User: The target is a histidine kinase/HSP90-like ATPase domain-containing protein from Paenibacillus baekrokdamisoli, possibly just one domain of it. The binder is a 93-residue minibinder. Here are the sequences.
Target sequence: MEVNKIKECITQRYPKWNVYIEPSGRSVWVSMNDGGINFFEVEVREEGVGITRRREVEEIDFSGHDEAFKDLEETFIYIDKNLIMK
Starting binder: FVVYFRGVKLTLEQIEELVRFVMKKALGKDVKSIAVTEFEDNVGYAYVISEDGDYYKFKLTLVDYKGHVWFNVNLEESPDDRSVRVRFLLPKQ

A model of the two together, with the target as the first chain:
């Protein structure tokens, strides 16, 4: 999926979130946060989407995924189920 | 050379140390050689040969995000097509 399409999908569903998108090799990396405690890292590839929740800002952040999904829509459903409303 | 970004300074030596750290901690590999490009804007690259002779290419990015300056080390090419990204929080100088 192209970077612009990914950006459109995220912006449409999460219009007030802070989003950073970085294409790199065969991956498109997405960092997204709601300005508060909801902070997710997403890796988009042709074969699927990986996501992890970040609870704190760490000095060194190694990539890794809590869950994997076939597409962005399933990923967004996961995000919505895991939002902390504080 | 030296990279300046948002009040942060990184030397070539510091960049090489961080790339060696990623090779060891994320990939379990010792480094035989590293070549780091000069940065254009906030992006550079590292070309790495491990001691066992494998080739690795990293994209290096300086990013201002969530009120912090980050150094992102993204693996773009490797012998087994692994997906690796490590981000380092950089203190202001």
What does the binding site look like?

Model: It is mostly strands, with a few loop residues. Glu22, Glu41, Glu43, Glu59 and Asp61 make much of it acidic, while Tyr20, Trp29, Phe39, Ile60 and Phe62 offer aromatic or greasy surface. Arg45 and Arg54 add some positive charge. The starting binder covers it with strands 5, 6 and 7, plus Phe21 and Lys25 on helix 1, which sit against Phe62. Everything here, structures and binding effects alike, is computed; nothing has been measured.

User: Take a double mutant first, V63T with S83F. Val63, on the binder's strand 5, packs against the target's Tyr20, and Ser83, in a loop, hydrogen-bonds to the target's Glu43. Does the pair confer improved recognition?

Model: No, recognition is predicted to worsen, by a large margin. The model gives no dependable placement for either new side chain, so there are no new contacts to read. Possibly Phe83 suffers because it cannot replace a polar contact with Glu43, but the two changes were never separated. The starting binder remains the working design.

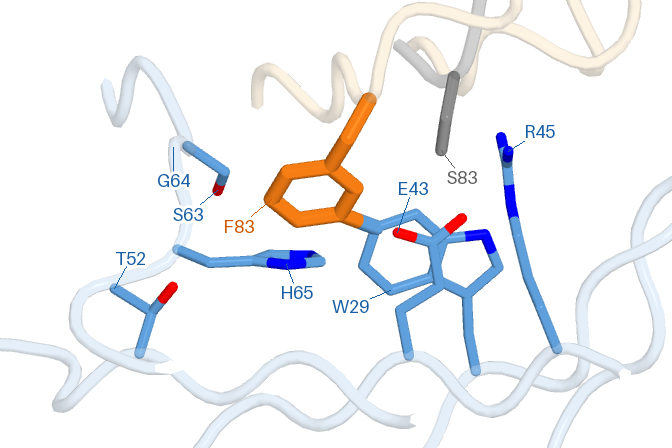
Close-up of S83F, with the old side chain in gray, the new one in orange and target residues, including Trp29, Glu43 and Arg45, in blue. Here and below, any dashes link polar atoms that lie close in one sampled model; the text counts only contacts that most of the models share.

User: Next, E76T with D81E. Glu76 on strand 6 hydrogen-bonds to the target's Ser24 and to the backbone of Gly25. Asp81, in a loop, only just reaches Arg26 and Arg45. Does this cost us anything in binding?

Model: Yes, much of the binding is predicted to be lost. Again the pose is too uncertain to show what replaces the old contacts. Thr76 is shorter than glutamate and uncharged, so it may fail to keep the Ser24 and Gly25 bonds. D81E keeps its charge, which makes it a less obvious suspect, though this mutant cannot settle that. The working design stays as it was.

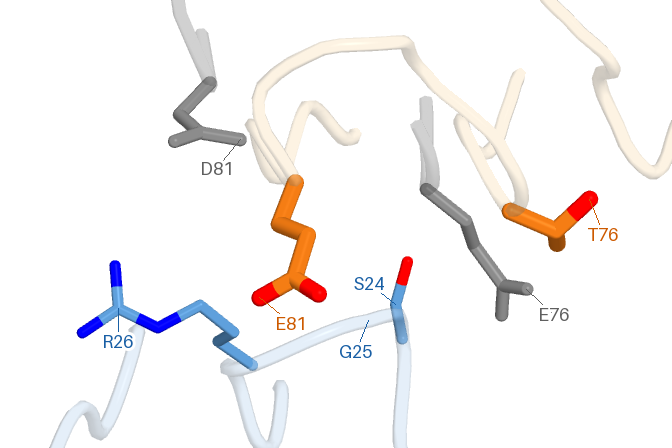
Close-up of E76T and D81E beside the target's Ser24, Gly25 and Arg26.

User: What about N72Y with R85F? Asn72 on strand 6 hydrogen-bonds to the target's Glu22. Arg85 on strand 7 lies on Trp29, forms a salt bridge with Glu41 and bonds to Ser63 through its backbone. Does this mutant compromise binding relative to the working design?

Model: Yes, the prediction is that it compromises it severely. No reliable contacts can be assigned to Tyr72 or Phe85. Phenylalanine could still suit Trp29, but it has no charge to pair with Glu41, which may be part of the trouble. N72Y could contribute too. Neither change is kept.

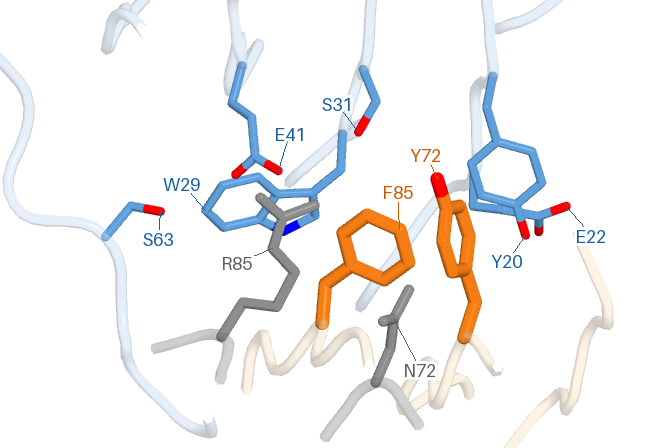
Close-up of N72Y and R85F, with the target's Glu22, Trp29, Glu41 and Ser63 among the residues drawn.

User: Now a single change, K66M. Lys66 sits in the loop after strand 5, against the target's Asn33 and Phe39. Does the mutant hold on to the target more tightly?

Model: Seemingly yes; the model ranks it plainly better, and K66M joins the working design. The contacts do not account for it. Met66 keeps Asn33 but leaves Phe39, and the neighboring Tyr65 drops a hydrogen bond to the backbone of Met32. One guess is that lysine's charge was of little use here, since neither residue it touched is acidic.

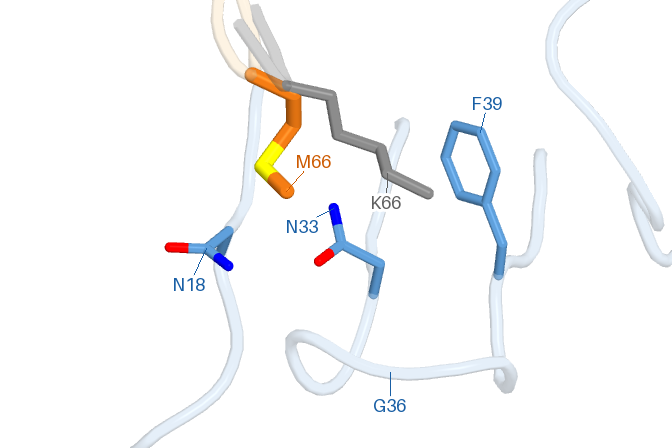
Close-up of K66M near the target's Asn18, Asn33 and Phe39.

User: Tyr65, at the end of strand 5, packs against the target's Tyr20, Ser31 and Phe39, and hydrogen-bonds to Asn33 and to the backbone of Ser31. Does Y65N improve recognition?

Model: No, recognition is predicted to worsen. Asn65 makes no steady contact with the target. Elsewhere, the binder's Ala26 settles against Phe62, while Arg87 loses its hydrogen bond to Ser31. The likely reason is size and aromaticity: asparagine is too small to cover what the tyrosine ring covered. Tyr65 stays.

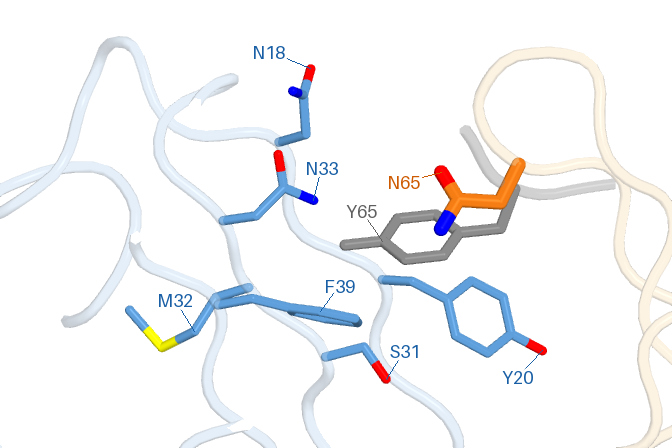
Close-up of Y65N among target residues including Tyr20, Ser31, Asn33 and Phe39.

User: Back to position 66, with M66T and D81E together. Met66 now rests on the target's Asn33, and Asp81 now forms salt bridges with Arg26 and Arg45. Any cost in binding?

Model: No, it is predicted to gain binding, and both changes are carried forward. Yet the local contacts thin out: Thr66 scarcely meets Asn33, and Glu81 comes only marginally near the two arginines. Ala26 gains packing on Phe62, and Tyr65 swaps its bond to the backbone of Ser31 for one to that of Met32. None of this clearly explains the gain, and the two changes are not separated. It does suggest that D81E was not the main problem beside E76T, although the background differs.

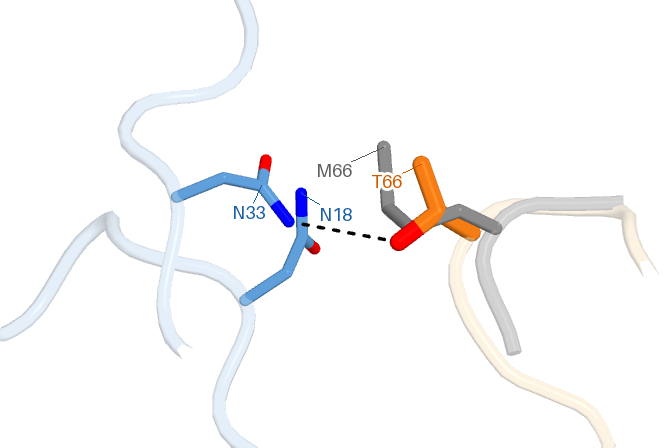
Close-up of M66T next to the target's Asn18 and Asn33.

User: Then E76R with R87H. Glu76 still bonds to the target's Ser24 and the backbone of Gly25. Arg87 on strand 7 makes salt bridges with Glu41 and Asp61, hydrogen-bonds to Ser31, and pairs with Asp61 backbone to backbone. Does this compromise the working design?

Model: Yes, heavily, by the model's estimate. There is no trustworthy pose for Arg76 or His87. Histidine is shorter than arginine and usually uncharged, so it would probably pair less well with Glu41 and Asp61. E76R also reverses a charge, and the blame cannot be divided. Both original residues stay.

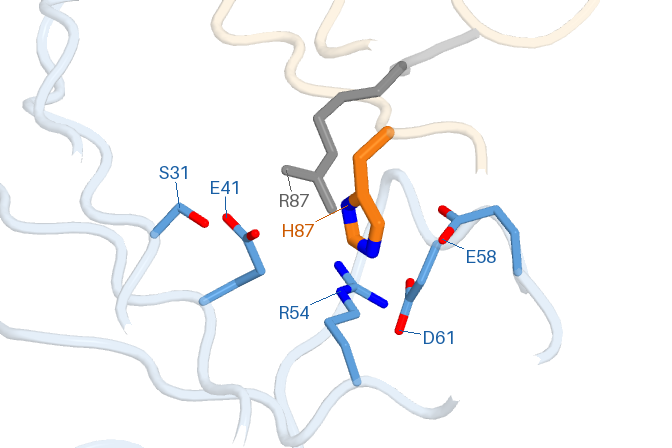
Close-up of R87H with the target's Ser31, Glu41, Arg54 and Asp61.

User: V63D, alone this time. Val63 still packs on the target's Tyr20. Does the mutant grip more tightly?

Model: Seemingly not; its grip is expected to loosen greatly. The new contacts cannot be read with confidence, but a charged aspartate is a poor partner for an aromatic ring, which probably matters here. Val63 is retained.

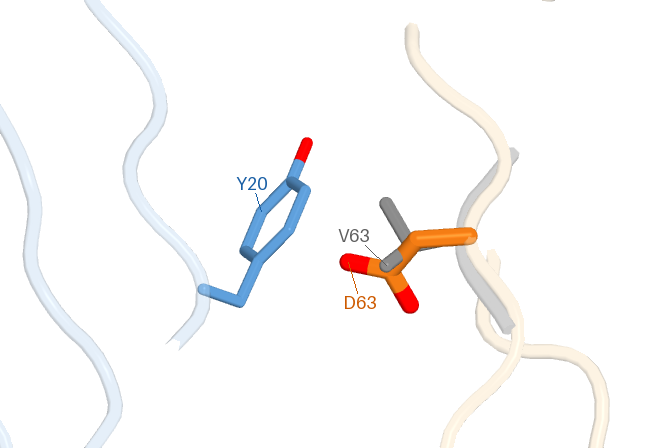
Close-up of V63D, laid onto the earlier design's pose, beside the target's Tyr20.

User: Val84, at the start of strand 7, hardly meets the target's Ser63. Does V84Q confer improved recognition?

Model: Yes, recognition is predicted to improve, and V84Q enters the working design. Gln84 now hydrogen-bonds to Ser63. A polar side chain facing a polar residue is a plausible reason, and here a single change carries the whole effect.

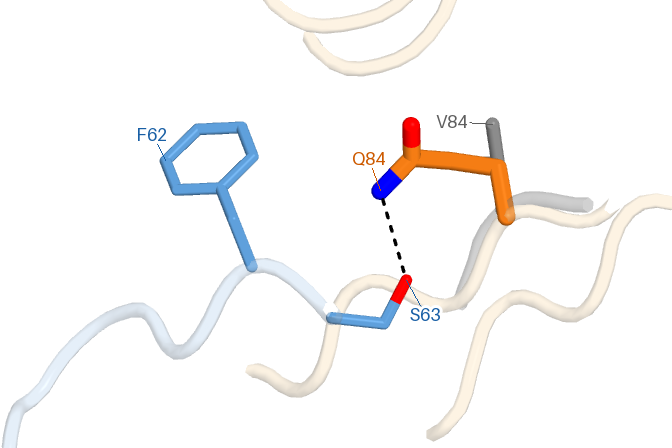
Close-up of V84Q near the target's Phe62 and Ser63.

User: Next, K59R with R85Q. Lys59 on strand 5 forms a salt bridge with the target's Glu22 and hydrogen-bonds to the backbone of Pro23. Arg85 still has Trp29, its salt bridge to Glu41 and its backbone bonds to Ser63. Does this cost any binding?

Model: Yes, some binding is predicted to be lost. Arg59 keeps the salt bridge but not the Pro23 bond. Gln85 keeps Trp29 and the backbone bonds but loses Glu41's salt bridge, as an uncharged side chain must. Tyr65 gains a bond to the backbone of Asn18, while Arg87 gives up Ser31. Either change could be responsible, and neither is adopted.

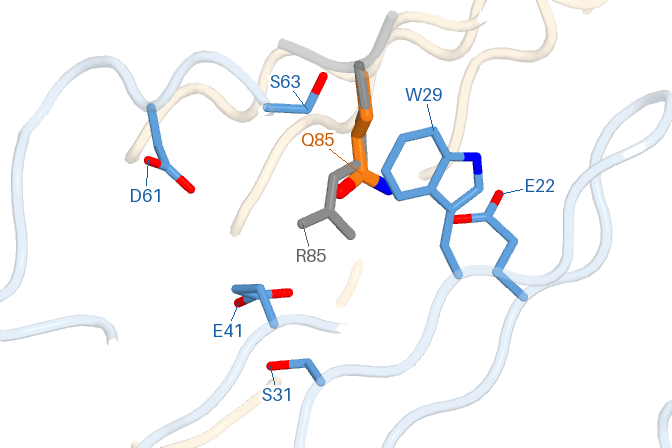
Close-up of R85Q with the target's Trp29, Glu41, Asp61 and Ser63 among the residues drawn.

User: V63F with W70Y, then. Val63 is on the target's Tyr20, and Trp70 on strand 6 packs against Val57. Does the mutant compromise binding relative to the working design?

Model: No, it is predicted to be an improvement, and both changes are kept. Phe63 stays on Tyr20, while Tyr70 has only a faint contact with Val57. On strand 7, Arg85 takes over the salt bridge to Asp61 from Arg87 and now lies near the target's Arg54. An aromatic ring at 63 probably suits Tyr20, but W70Y came along with it, so the credit is shared.

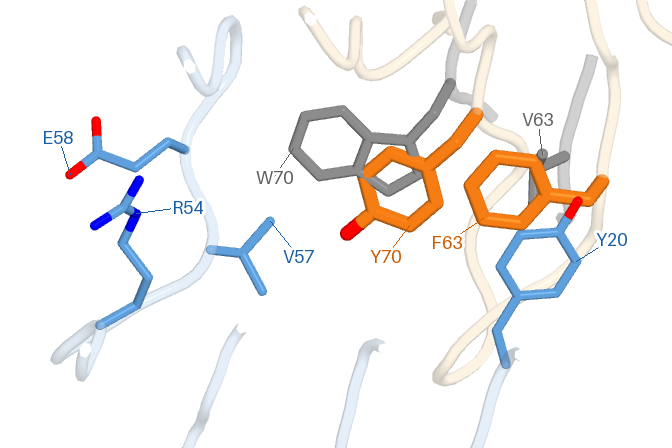
Close-up of V63F and W70Y near the target's Tyr20, Arg54 and Val57.

User: Arg87 now has a salt bridge to the target's Glu41, a hydrogen bond to Ser31 and its backbone pairing with Asp61. Does R87Q hold on more tightly?

Model: Seemingly not; its grip is predicted to loosen. Gln87 keeps the backbone pairing and bonds to Arg54, but Glu41 and Ser31 are lost. Tyr65 picks up packing on Phe39 and a bond to the backbone of Asn18, evidently without making up the difference. Losing the positive charge opposite Glu41 is the likely reason. Arg87 stays.

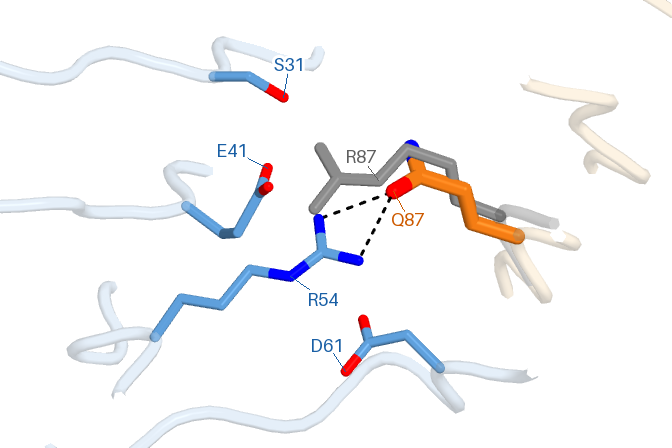
Close-up of R87Q with the target's Ser31, Glu41, Arg54 and Asp61.

User: Tyr55, early on strand 5, has no steady contact with the target. Does Y55W improve recognition?

Model: No; recognition is predicted to be essentially unaffected. Trp55 has no steady contact either, and the one shift is a hydrogen bond from Ser83 to Arg45. A residue away from the interface would be expected to matter little. The working design keeps Tyr55.

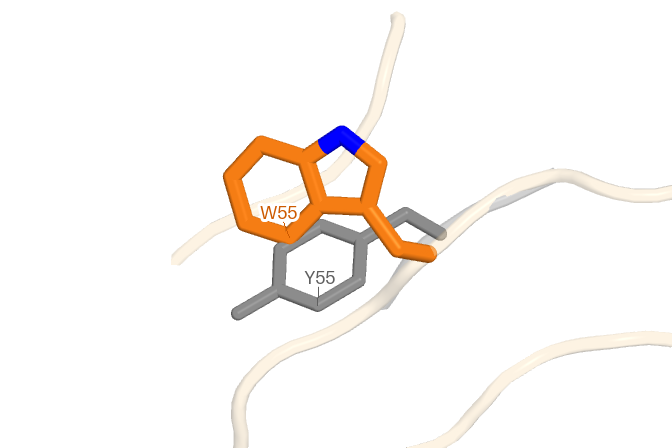
Close-up of Y55W, where no target residue is near enough to be drawn.

User: Now R85Y with L89I. Arg85 lies on the target's Trp29, with salt bridges to Glu41 and Asp61 and backbone bonds to Ser63. Leu89, further along strand 7, pairs with Glu59 through its backbone and packs on it. Is there a cost?

Model: Yes, a large loss of binding is predicted. Tyr85 still covers Trp29, keeps the backbone bonds and hydrogen-bonds to Glu41 and Asp61. Ile89 repeats leucine's contacts. What disappears is the positive charge at 85, a reasonable partial explanation, though the contacts alone do not show why the drop is so big. Neither change is kept.

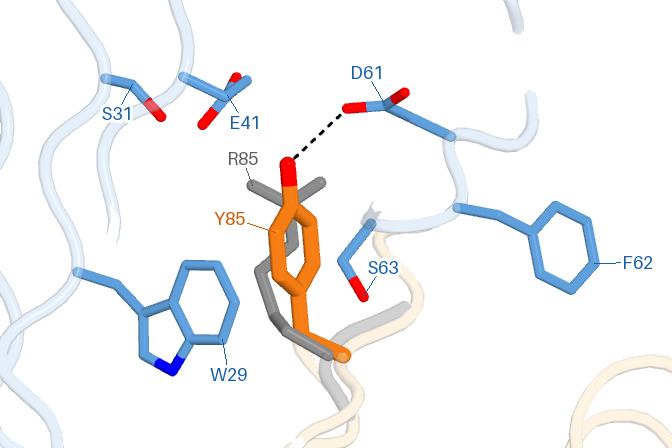
Close-up of R85Y with the target's Trp29, Glu41, Asp61 and Ser63 among the residues drawn.

User: T66H with F88K? Thr66 now packs on the target's Asn18 and Asn33, and Phe88 on strand 7 packs on Ile60. Does this compromise binding?

Model: Yes, the model expects it to do so badly, and it offers no dependable pose for either new residue. Putting a charged lysine against greasy Ile60 is a likely source of trouble, but T66H is not cleared. Thr66 and Phe88 remain.

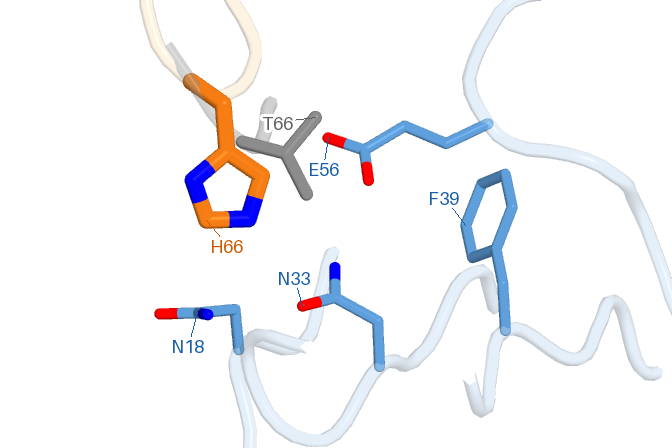
Close-up of T66H near the target's Asn18, Asn33 and Phe39.

User: F63M with F88Y, then. Phe63 is on the target's Tyr20 and Phe88 on Ile60. Is the grip any tighter?

Model: Seemingly not; binding is predicted to weaken. Met63 leaves Tyr20 for Glu22, whereas Tyr88 stays on Ile60. Tyr70 gains a bond to the backbone of Glu58, but Lys59 loses its salt bridge with Glu22, and Phe21 moves off Ile60. Methionine lacks the aromatic ring that may suit Tyr20, though F88Y could also contribute. Both phenylalanines stay.

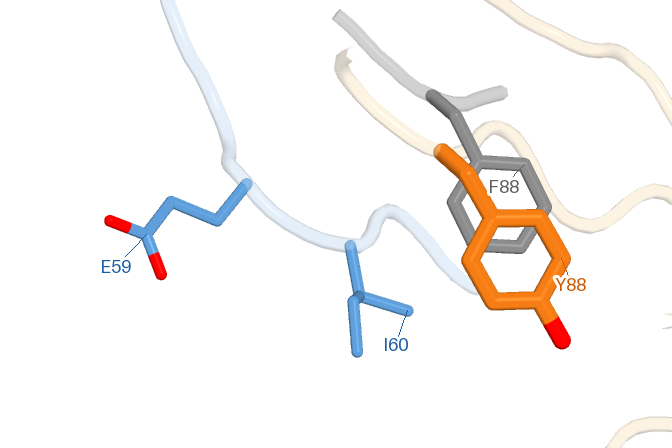
Close-up of F88Y beside the target's Glu59 and Ile60.

User: And K59E? Lys59 has its salt bridge with the target's Glu22 and its bond to the backbone of Pro23. Does the change improve recognition?

Model: No, recognition is predicted to worsen sharply. The pose is too uncertain to list new contacts, but glutamate would put negative charge near Glu22, where repulsion is likely. Lys59 stays.

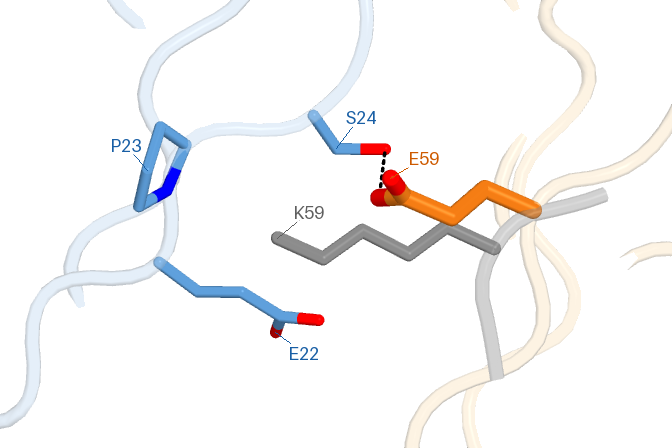
Close-up of K59E near the target's Glu22, Pro23 and Ser24.

User: So which design comes out best, and what does this target want from a binder?

Model: The best is the working design carrying V63F, K66T, W70Y, D81E and V84Q, predicted to bind far better than the starting one.
Final binder: FVVYFRGVKLTLEQIEELVRFVMKKALGKDVKSIAVTEFEDNVGYAYVISEDGDYYKFKLTLFDYTGHVYFNVNLEESPDERSQRVRFLLPKQ

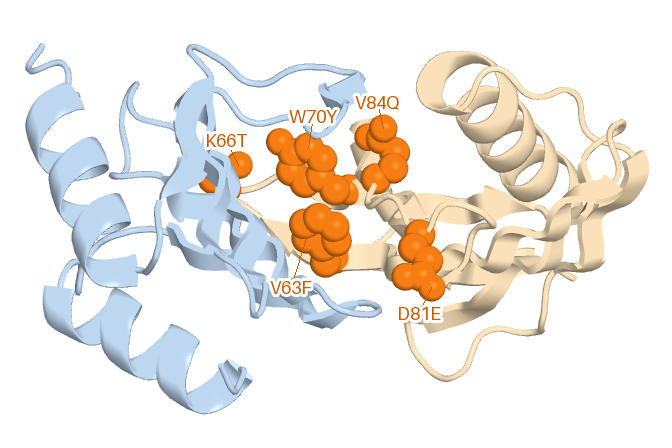
The whole complex, with the target in pale blue, the binder in pale orange and the side chains that differ from the start as orange spheres.

User: And the general lessons?

Model: The predictions favor positive charge facing the acidic strands. Position 87 wants arginine, since glutamine alone weakened binding. Position 85 seems to want it too, as phenylalanine, glutamine and tyrosine all did worse there, though always beside another change. At 59, lysine suits Glu22 and glutamate is to be avoided; arginine was tried only in a losing pair.

Position 63 faces Tyr20 and appears to favor an aromatic phenylalanine. Aspartate there is clearly disfavored, while threonine and methionine lost only in company. Position 65 wants tyrosine's broad ring rather than small asparagine. Phe88 belongs on Ile60; lysine and tyrosine there both came with losses, neither isolated.

Among polar contacts, glutamine at 84 suits Ser63, the best-supported gain in contact terms. Glu76, which bonds to Ser24 and Gly25, is best left alone, since both mutants that replaced it fell far behind. At 66, losing lysine helped, and threonine is in the best design, for reasons the contacts do not reveal. Position 55, off the interface, offers little to gain.